Target, an AraC family transcriptional regulator from a Chitinophagaceae bacterium: MTIQEFKELDRTQQIMKFFSGVEVGKFEQDGILTECKQVDDFFVEYKIKITDYYQLGMECHSDTNLLAKYISPNQHIQSGNTGIR

Starting design, a 94-residue minibinder: MRLAIMRTKELTDLVKGKVKGVDPEAEADANAVEKMYNDFVAAGSTDKEKLKEIAAKLLIVAEDFQKNHGTPAAKELNKQAYFAARGIFDLINQ

The two are predicted to dock like this:
Amino acid sequence: MTIQEFKELDRTQQIMKFFSGVEVGKFEQDGILTECKQVDDFFVEYKIKITDYYQLGMECHSDTNLLAKYISPNQHIQSGNTGIR
Amino acid sequence: MRLAIMRTKELTDLVKGKVKGVDPEAEADANAVEKMYNDFVAAGSTDKEKLKEIAAKLLIVAEDFQKNHGTPAAKELNKQAYFAARGIFDLINQ
């Protein structure tokens, strides 16, 4: 599935694909919880306000540069974090 | 799978109960998802993708209810639905 095909899915199918995706990471900053999962060959970020759990939406990215924020804090230069259980 | 089915029934009842008499559109949506759940059970409670669909639709009802009403009760329902749906997916995907 491509990013364009994902964006054309209805909300139900988008949630199903996201929640069944492969966990990349999550972080919480400025009252927003962001979860990133890999769906096929692209990444989806799901964002929620932690104060009231209001869903801010999903953002799709093919660019691996955004993944650095999920990996960088913990010795990413010494070894790869993806694929390690 | 049995726990995921039970959690989905609990979530269906929770969402339906919280929107009933408050928002006719949300109530109609919750009733439609309850019918999907009952049909899933009548078909033998085996279709994992259908159960995922039901959980996702329950979360959507709660999300829309919060967006339309914004009350403390609606916010609490949305929080409960978010964690319940995630837990249901985790149980199904084990």
């Amino acid at each position: 599935m491509t990013i364009q095909e994902f964006k054309e899915l209805d909300r139900t199918q988008q949630i199903m694909k996201f929640f069944s995706g492969v966990e990349v990471g999550k972080f919480e900053q400025d009252g927003i919880l962001t979860e990133c999962k890999q769906v096929d060959d692209f990444f989806v970020e799901y964002k929620i306000k932690i104060t009231d759990y209001y869903q801010l939406g999903m953002e799709c990215h093919s660019d691996t540069n955004l993944l650095a924020k999920y990996i960088s804090p913990n010795q990413h230069i010494q070894s790869g974090n993806t694929g390690i259980r | 799978m049995r726990l995921a089915i039970m959690r989905t029934k609990e979530l269906t009842d929770l969402v339906k109960g919280k929107v009933k008499g408050v928002d006719p559109e949300a109530e109609a949506d919750a009733n439609a998802v309850e019918k999907m759940y009952n049909d899933f059970v009548a078909a033998g409670s085996t279709d994992k993708e259908k159960l995922k669909e039901i959980a996702a639709k329950l979360l959507i009802v709660a999300e829309d209810f919060q967006k339309n009403h914004g009350t403390p009760a609606a916010k609490e329902l949305n929080k409960q639905a978010y964690f319940a749906a995630r837990g249901i997916f985790d149980l199904i995907n084990q």

The target's site combines a helix running from Arg11 to Ser20, strands carrying Glu35, Lys37, Tyr46 and Ile48, and a loop from Ile50 to Gln55. The binder faces it with helices 3 and 4. All structures and outcomes here are computed predictions, untested by experiment.

Each mutant adds replacements to the running best, initially the starting design, and is compared with it. Residues belong to the binder unless marked as the target's.

## Mutant 1

Problem: Glu63 forms a salt bridge with target Arg11 and a hydrogen bond with target Tyr46, Gly70 has no steady contact, and Asn93 grazes target Phe19 and Ser20. Does changing glutamate 63 to histidine, glycine 70 to lysine and asparagine 93 to aspartate damage the interface?

Solution: No, predicted binding benefits, and this becomes the running best. His63 lies against target Tyr54 and bonds to the target's Gln55 backbone, while Asp93 hydrogen-bonds to target Ser20. Together these may outweigh the lost contacts.

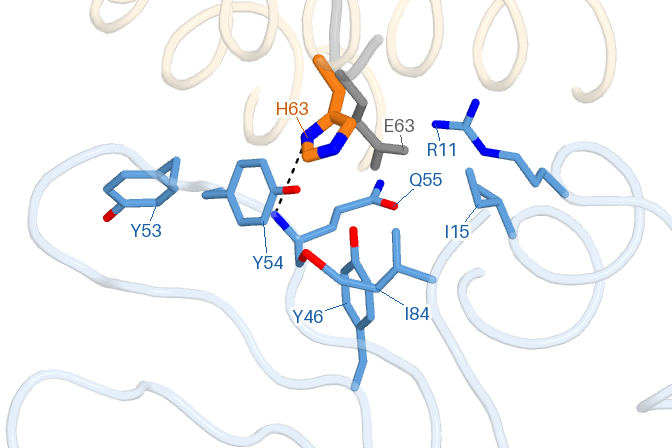
Glutamate 63 to histidine near target Arg11, Tyr54 and Gln55, with the old side chain gray, the new orange and the target blue. Here and below, any dashes link polar atoms that lie close in one sampled model; some don't hold up in repeat predictions, and the text doesn't count them.

## Mutant 2

Problem: Asp64 pairs with target Arg11, Asn78 bonds to the target's Asp52 and Tyr53 backbone, and Lys79 touches target Tyr53. Is binding preserved with aspartate 64 to glutamate, asparagine 78 to lysine and lysine 79 to methionine?

Solution: Yes, predicted binding is essentially preserved, and the running best stays. Glu64 keeps the salt bridge and both other residues touch target Tyr53, so similar roles are probably being filled.

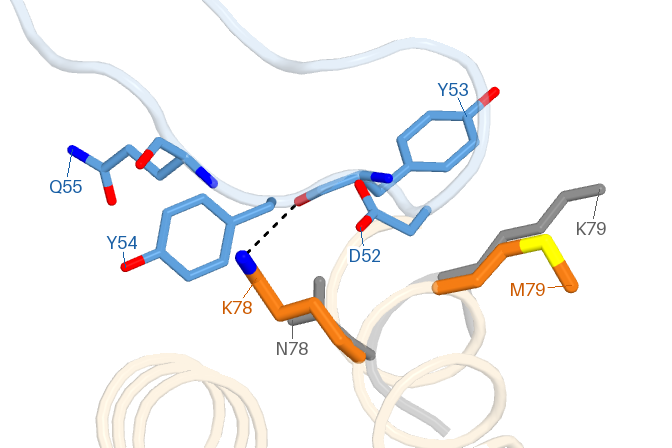
Asparagine 78 to lysine and lysine 79 to methionine beside target Asp52 and Tyr53.

## Mutant 3

Problem: Ile60 rests on target Arg11, Thr12 and Ile15, and Phe83 on target Tyr53. Consider isoleucine 60 to tyrosine and phenylalanine 83 to isoleucine. Do they raise, lower or preserve binding?

Solution: They raise predicted binding and are carried forward. Tyr60 keeps the old contacts and adds a hydrogen bond to target Gln55, while Ile83 still meets target Tyr53. A ring with a polar tip plausibly suits the partly greasy, partly polar surface at 60.

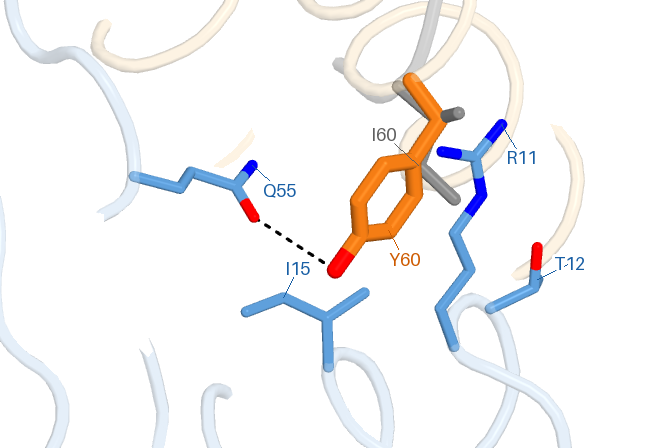
Isoleucine 60 to tyrosine among target Arg11, Thr12, Ile15 and Gln55.

## Mutant 4

Problem: Glu49 brushes target Met16, Lys75 touches target Asp52, and Ile83 meets target Tyr53. Would glutamate 49 to lysine, lysine 75 to methionine and isoleucine 83 to valine harm the interface?

Solution: Yes, binding likely suffers greatly, so the mutant is dropped. All three touch the same partners, and contacts alone explain little. Removing a positive charge beside target Asp52, or adding one near target Lys17, may be costly.

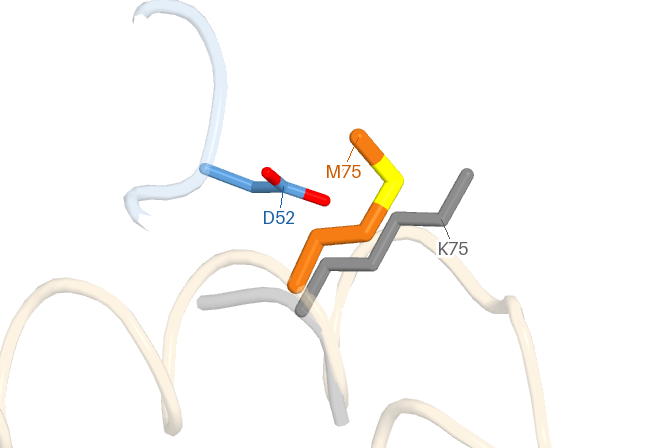
Lysine 75 to methionine beside target Asp52.

## Mutant 5

Problem: Asp29 has no steady contact, Gln66 bonds to target Asp52, and Arg86 touches target Phe19 and pairs with target Glu35. Does binding survive aspartate 29 to lysine, glutamine 66 to aspartate and arginine 86 to lysine?

Solution: It is predicted to survive and improve, giving a new running best. Lys86 keeps both partners and Lys79 gains a backbone bond to target Asp52. Yet Asp66 puts like charge near that same residue, so the gain is not clearly explained.

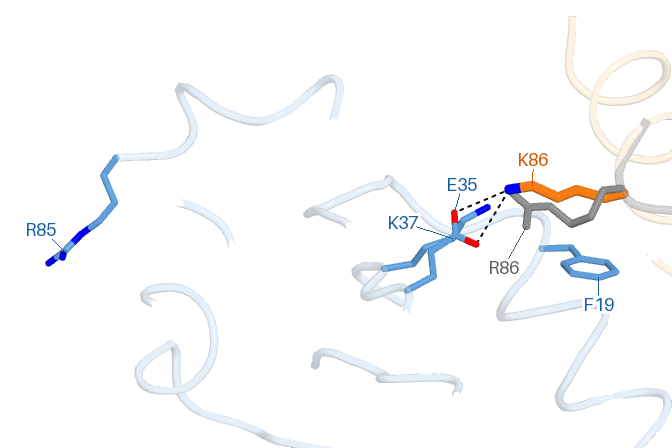
Arginine 86 to lysine near target Phe19, Glu35 and Lys37.

## Mutant 6

Problem: Thr12 and Leu14, in helix 1, make no steady contact, while Phe89 covers target Met16 and Phe19. Take threonine 12 to valine, leucine 14 to phenylalanine and phenylalanine 89 to isoleucine. Does binding rise, fall or hold?

Solution: It rises in the prediction, and all three are kept. Ile89 covers the same hydrophobic pair, Glu49 gains a salt bridge with target Lys17, and Lys52 reaches target Met16. The binder may now sit better against the target helix.

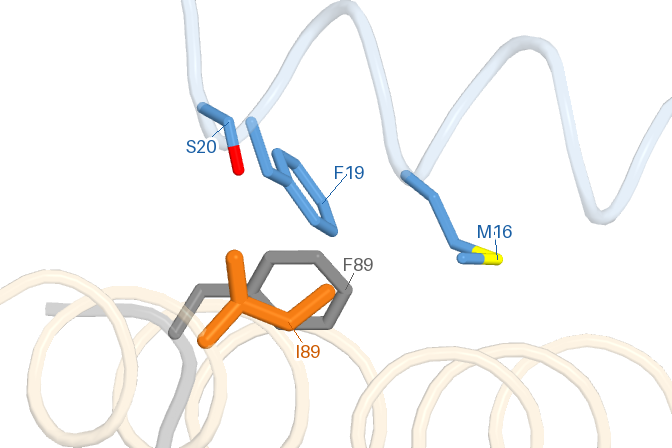
Phenylalanine 89 to isoleucine beside target Met16, Phe19 and Ser20.

## Mutant 7

Problem: Asp66 touches target Tyr54, Lys79 has its backbone bond to target Asp52, and Ile83 meets target Tyr53. Do aspartate 66 to tryptophan, lysine 79 to arginine and isoleucine 83 to lysine damage the interface?

Solution: Yes, predicted binding suffers badly, and they are discarded. Trp66 bonds to target Asp52 but leaves target Tyr54, and Arg79 loses the backbone bond. The charged Lys83 may also suit target Tyr53 poorly.

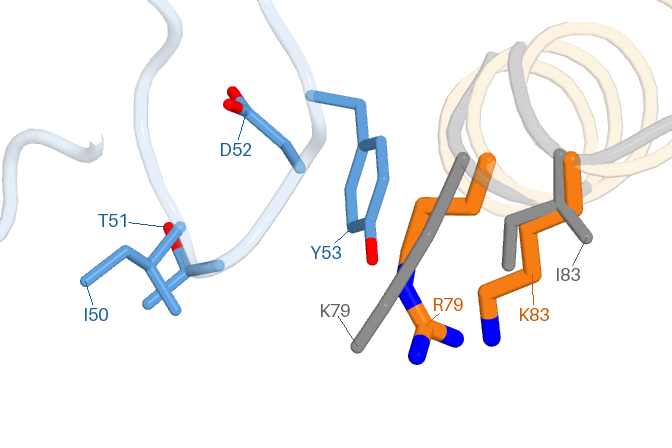
Lysine 79 to arginine and isoleucine 83 to lysine beside target Asp52 and Tyr53.

## Mutant 8

Problem: Glu49 pairs with target Lys17, Lys70 has no steady contact, and Asp90 skims target Phe19. Is binding preserved with glutamate 49 to aspartate, lysine 70 to phenylalanine and aspartate 90 to asparagine?

Solution: No, predicted binding is much reduced, and the running best stands. Asp49 loses the salt bridge, perhaps because it is too short. Tyr60 also loses target Thr12, Ile15 and its bond to target Gln55.

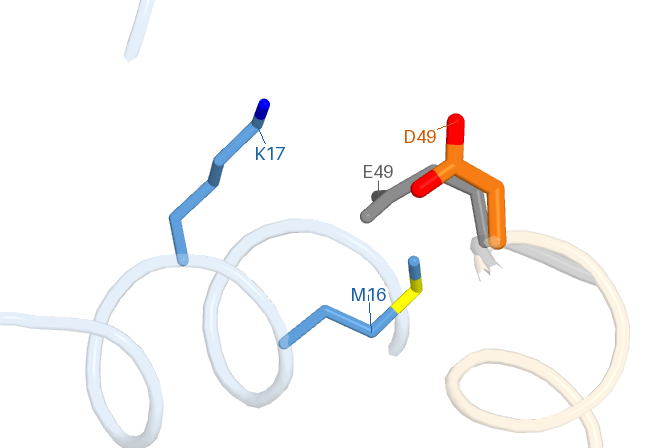
Glutamate 49 to aspartate near target Met16 and Lys17.

## Mutant 9

Problem: Again Glu49 pairs with target Lys17, Lys70 lacks a steady partner, and Ile83 meets target Tyr53. Consider glutamate 49 to methionine, lysine 70 to phenylalanine and isoleucine 83 to glutamate. What happens to binding?

Solution: Predicted binding drops sharply, so nothing is kept. Met49 touches target Met16 and Glu83 bonds to target Tyr53, but the salt bridge and the same Tyr60 contacts vanish. Both this mutant and the previous one replace Glu49 and carry Phe70, so either could be responsible.

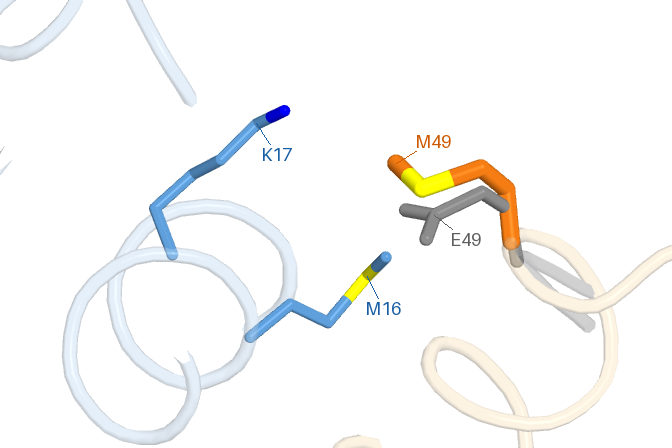
Glutamate 49 to methionine near target Met16 and Lys17.

## Mutant 10

Problem: Asn78 bonds to the target loop's backbone, and Ala85 only grazes target Phe19. Would asparagine 78 to glycine and alanine 85 to glutamate hurt the interface?

Solution: Yes, binding likely suffers heavily, and the pair is set aside. Gly78 loses those bonds, while Glu85 presses on target Ile15 and Phe19, where Leu59 loses its Phe19 contact. A charge on this hydrophobic patch is probably unfavorable.

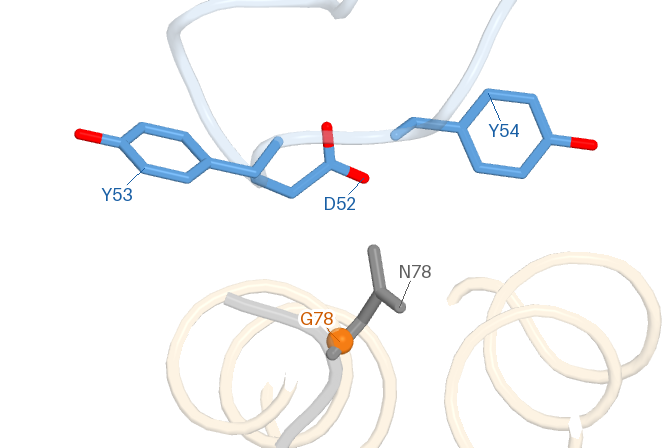
Asparagine 78 to glycine beside target Asp52, Tyr53 and Tyr54.

## Mutant 11

Problem: Lys67 touches target Tyr54, Asn78 holds the target loop, and Ile89 covers target Met16 and Phe19. Is binding maintained with lysine 67 to glutamine, asparagine 78 to glutamine and isoleucine 89 to valine?

Solution: No, predicted binding is far weaker, and the running best remains. Gln67 bonds to target Tyr54, but His63 and Asp66 leave that ring, and the smaller Val89 loses target Met16. These losses may matter more than Gln78, whose contacts match those of the tolerated Lys78.

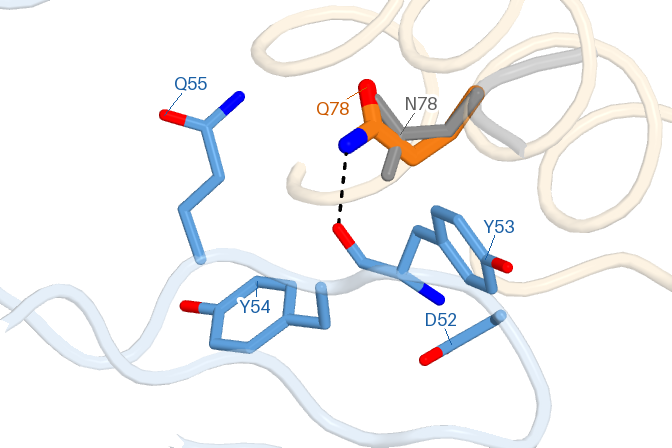
Asparagine 78 to glutamine near target Asp52, Tyr53 and Tyr54.

## Mutant 12

Problem: Tyr60 bonds to target Gln55, Tyr82 nestles among target Phe19, Ile48 and Tyr53, and Asp93 bonds to target Ser20. Consider tyrosine 60 to tryptophan, tyrosine 82 to arginine and aspartate 93 to leucine. Do they raise, lower or preserve binding?

Solution: They lower predicted binding greatly and are not kept. Trp60 bonds to the target's Arg11 backbone instead, and Leu93 loses its hydrogen bond. Arg82 pairs with target Glu35, but may be a poor substitute for a ring among hydrophobic neighbors.

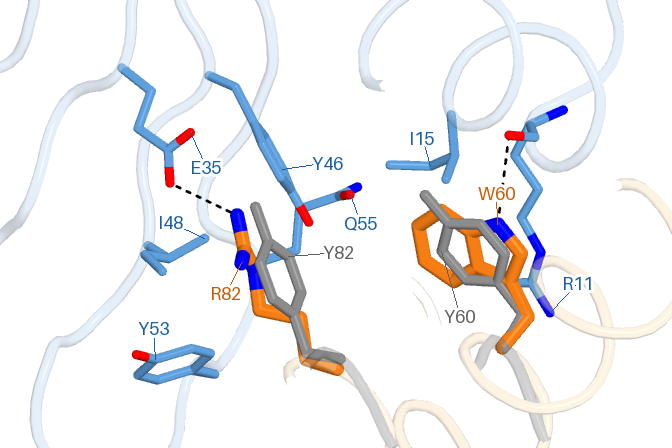
Tyrosine 60 to tryptophan and tyrosine 82 to arginine near target Arg11, Glu35, Ile48, Tyr53 and Gln55.

## Mutant 13

Problem: Tyr60 spans the target helix and target Gln55, Lys70 has no steady contact, and Lys86 touches target Phe19. Do tyrosine 60 to glycine, lysine 70 to glycine and lysine 86 to phenylalanine damage the interface?

Solution: Yes, predicted binding suffers severely, and the mutant is dropped. No reliable arrangement of the complex emerges, so new contacts are unknown. Glycine at 60 probably removes much packing and weakens helix 3.

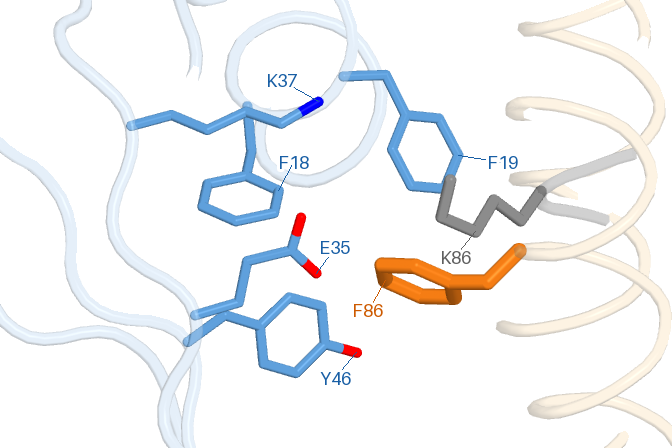
Lysine 86 to phenylalanine near target Phe19, Glu35 and Lys37.

## Mutant 14

Problem: Lys52 and Asp93 bond to target Ser20, and Lys86 lies on target Phe19. Is binding preserved with lysine 52 to glutamate, lysine 86 to leucine and aspartate 93 to threonine?

Solution: No, predicted binding is greatly reduced, and nothing carries forward. The binder's placement is uncertain here too. Changing both partners of target Ser20 may loosen that edge of the site.

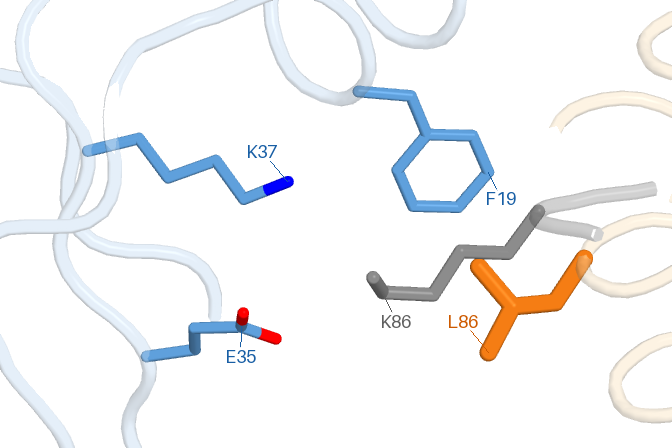
Lysine 86 to leucine near target Phe19, Glu35 and Lys37.

## Mutant 15

Problem: Leu59 rests on target Phe19, Ala85 brushes it, and Asp93 bonds to target Ser20. Take leucine 59 to threonine, alanine 85 to tyrosine and aspartate 93 to leucine. Does binding rise, fall or hold?

Solution: It falls steeply in the prediction, leaving the running best unchanged. The complex cannot be modelled with confidence. Threonine may cover target Phe19 poorly, and position 85 may lack room for tyrosine.

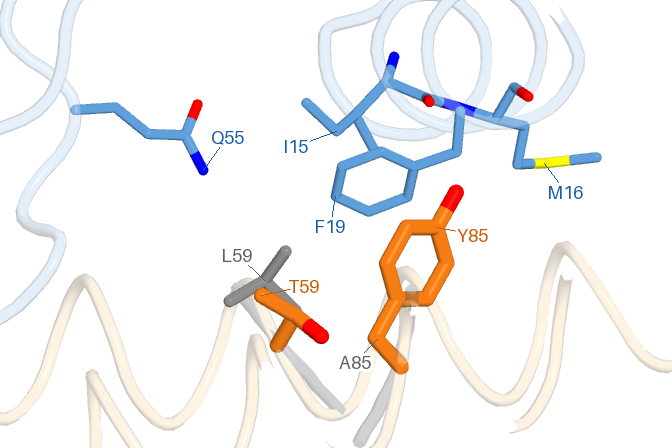
Leucine 59 to threonine and alanine 85 to tyrosine, laid onto the earlier design's pose, near target Ile15, Met16 and Phe19.

## Mutant 16

Problem: Leu59 and Tyr82 both meet target Phe19, and Lys67 touches target Tyr54. Would leucine 59 to asparagine, lysine 67 to arginine and tyrosine 82 to phenylalanine harm the interface?

Solution: Yes, binding likely suffers greatly, and they are discarded. No dependable placement is found. The polar Asn59 is the least conservative replacement and, like Thr59, may suit a hydrophobic patch poorly.

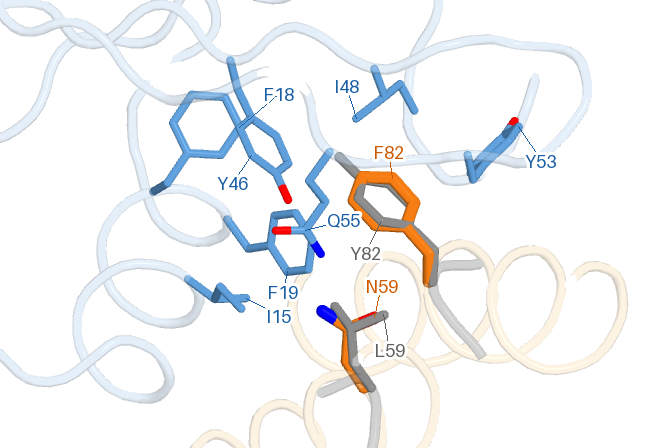
Tyrosine 82 to phenylalanine and leucine 59 to asparagine near target Ile15, Phe19, Ile48 and Tyr53.

## Mutant 17

Problem: Tyr60 bonds to target Gln55, Asp66 sits near target Asp52, and Lys70 has no steady contact. Is binding preserved on reverting tyrosine 60 to isoleucine, aspartate 66 to glutamine and lysine 70 to glycine?

Solution: No, predicted binding is reduced, and the running best stays. Gln66 bonds to target Asp52 again, but Ile60 loses target Gln55, while Glu49's salt bridge and Lys79's backbone bond disappear. This fits a benefit from Tyr60 without isolating it.

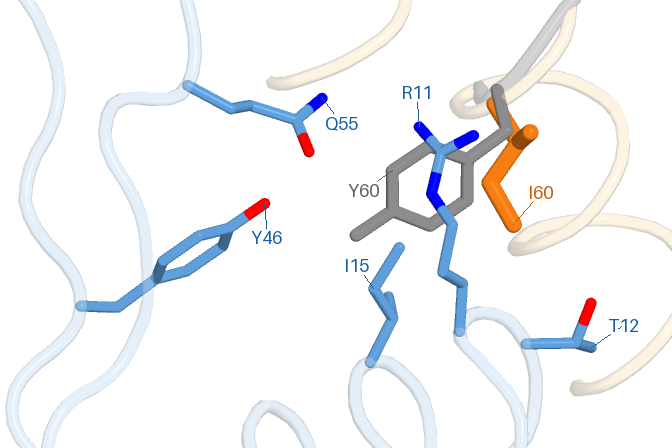
Tyrosine 60 to isoleucine among target Arg11, Thr12, Ile15 and Gln55.

## What this target wants

The overall best is mutant 6, which also carries the replacements of mutants 1, 3 and 5. It has a confidently modelled interface and is predicted to bind far better than the start.

Its sequence: MRLAIMRTKELVDFVKGKVKGVDPEAEAKANAVEKMYNDFVAAGSTDKEKLKEIAAKLLYVAHDFDKNHKTPAAKELNKQAYIAAKGIIDLIDQ

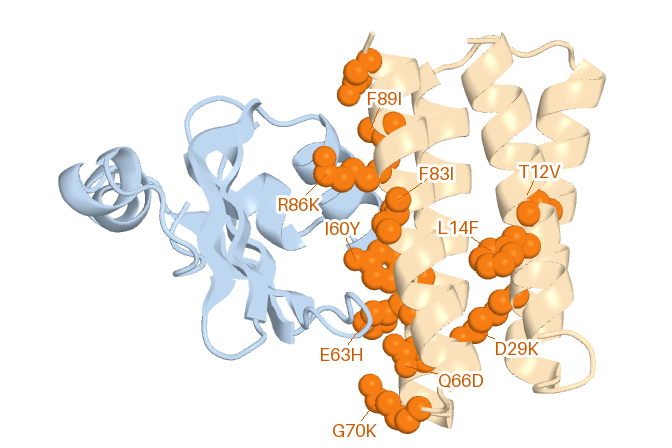
The final complex, with the target pale blue, the binder pale orange and side chains that differ from the start as orange spheres.

Because replacements came in groups, the lessons for single positions are inferences. The predictions favor hydrophobic cover for target Met16, Phe19, Ile48 and Tyr53, supplied by Leu59, Tyr82, Ile83 and Ile89, with a small residue at 85. At 60 they favor tyrosine, which lies on the target helix and hydrogen-bonds to target Gln55.

Around this core, they favor Glu49 opposite target Lys17, an acid at 64 opposite target Arg11, and the hydrogen-bonding Lys52 and Asp93 at target Ser20. His63, Lys67, Lys75, Asn78 and Lys79 hold the target loop, with some latitude at 78 and 79.

The predictions disfavor polar residues at 59, charges at 82, 83 or 85, glycine at 60 or 78, and hydrophobic replacements at 70, 86 or 93. A new hydrogen bond or salt bridge often fails to help when existing contacts are lost with it.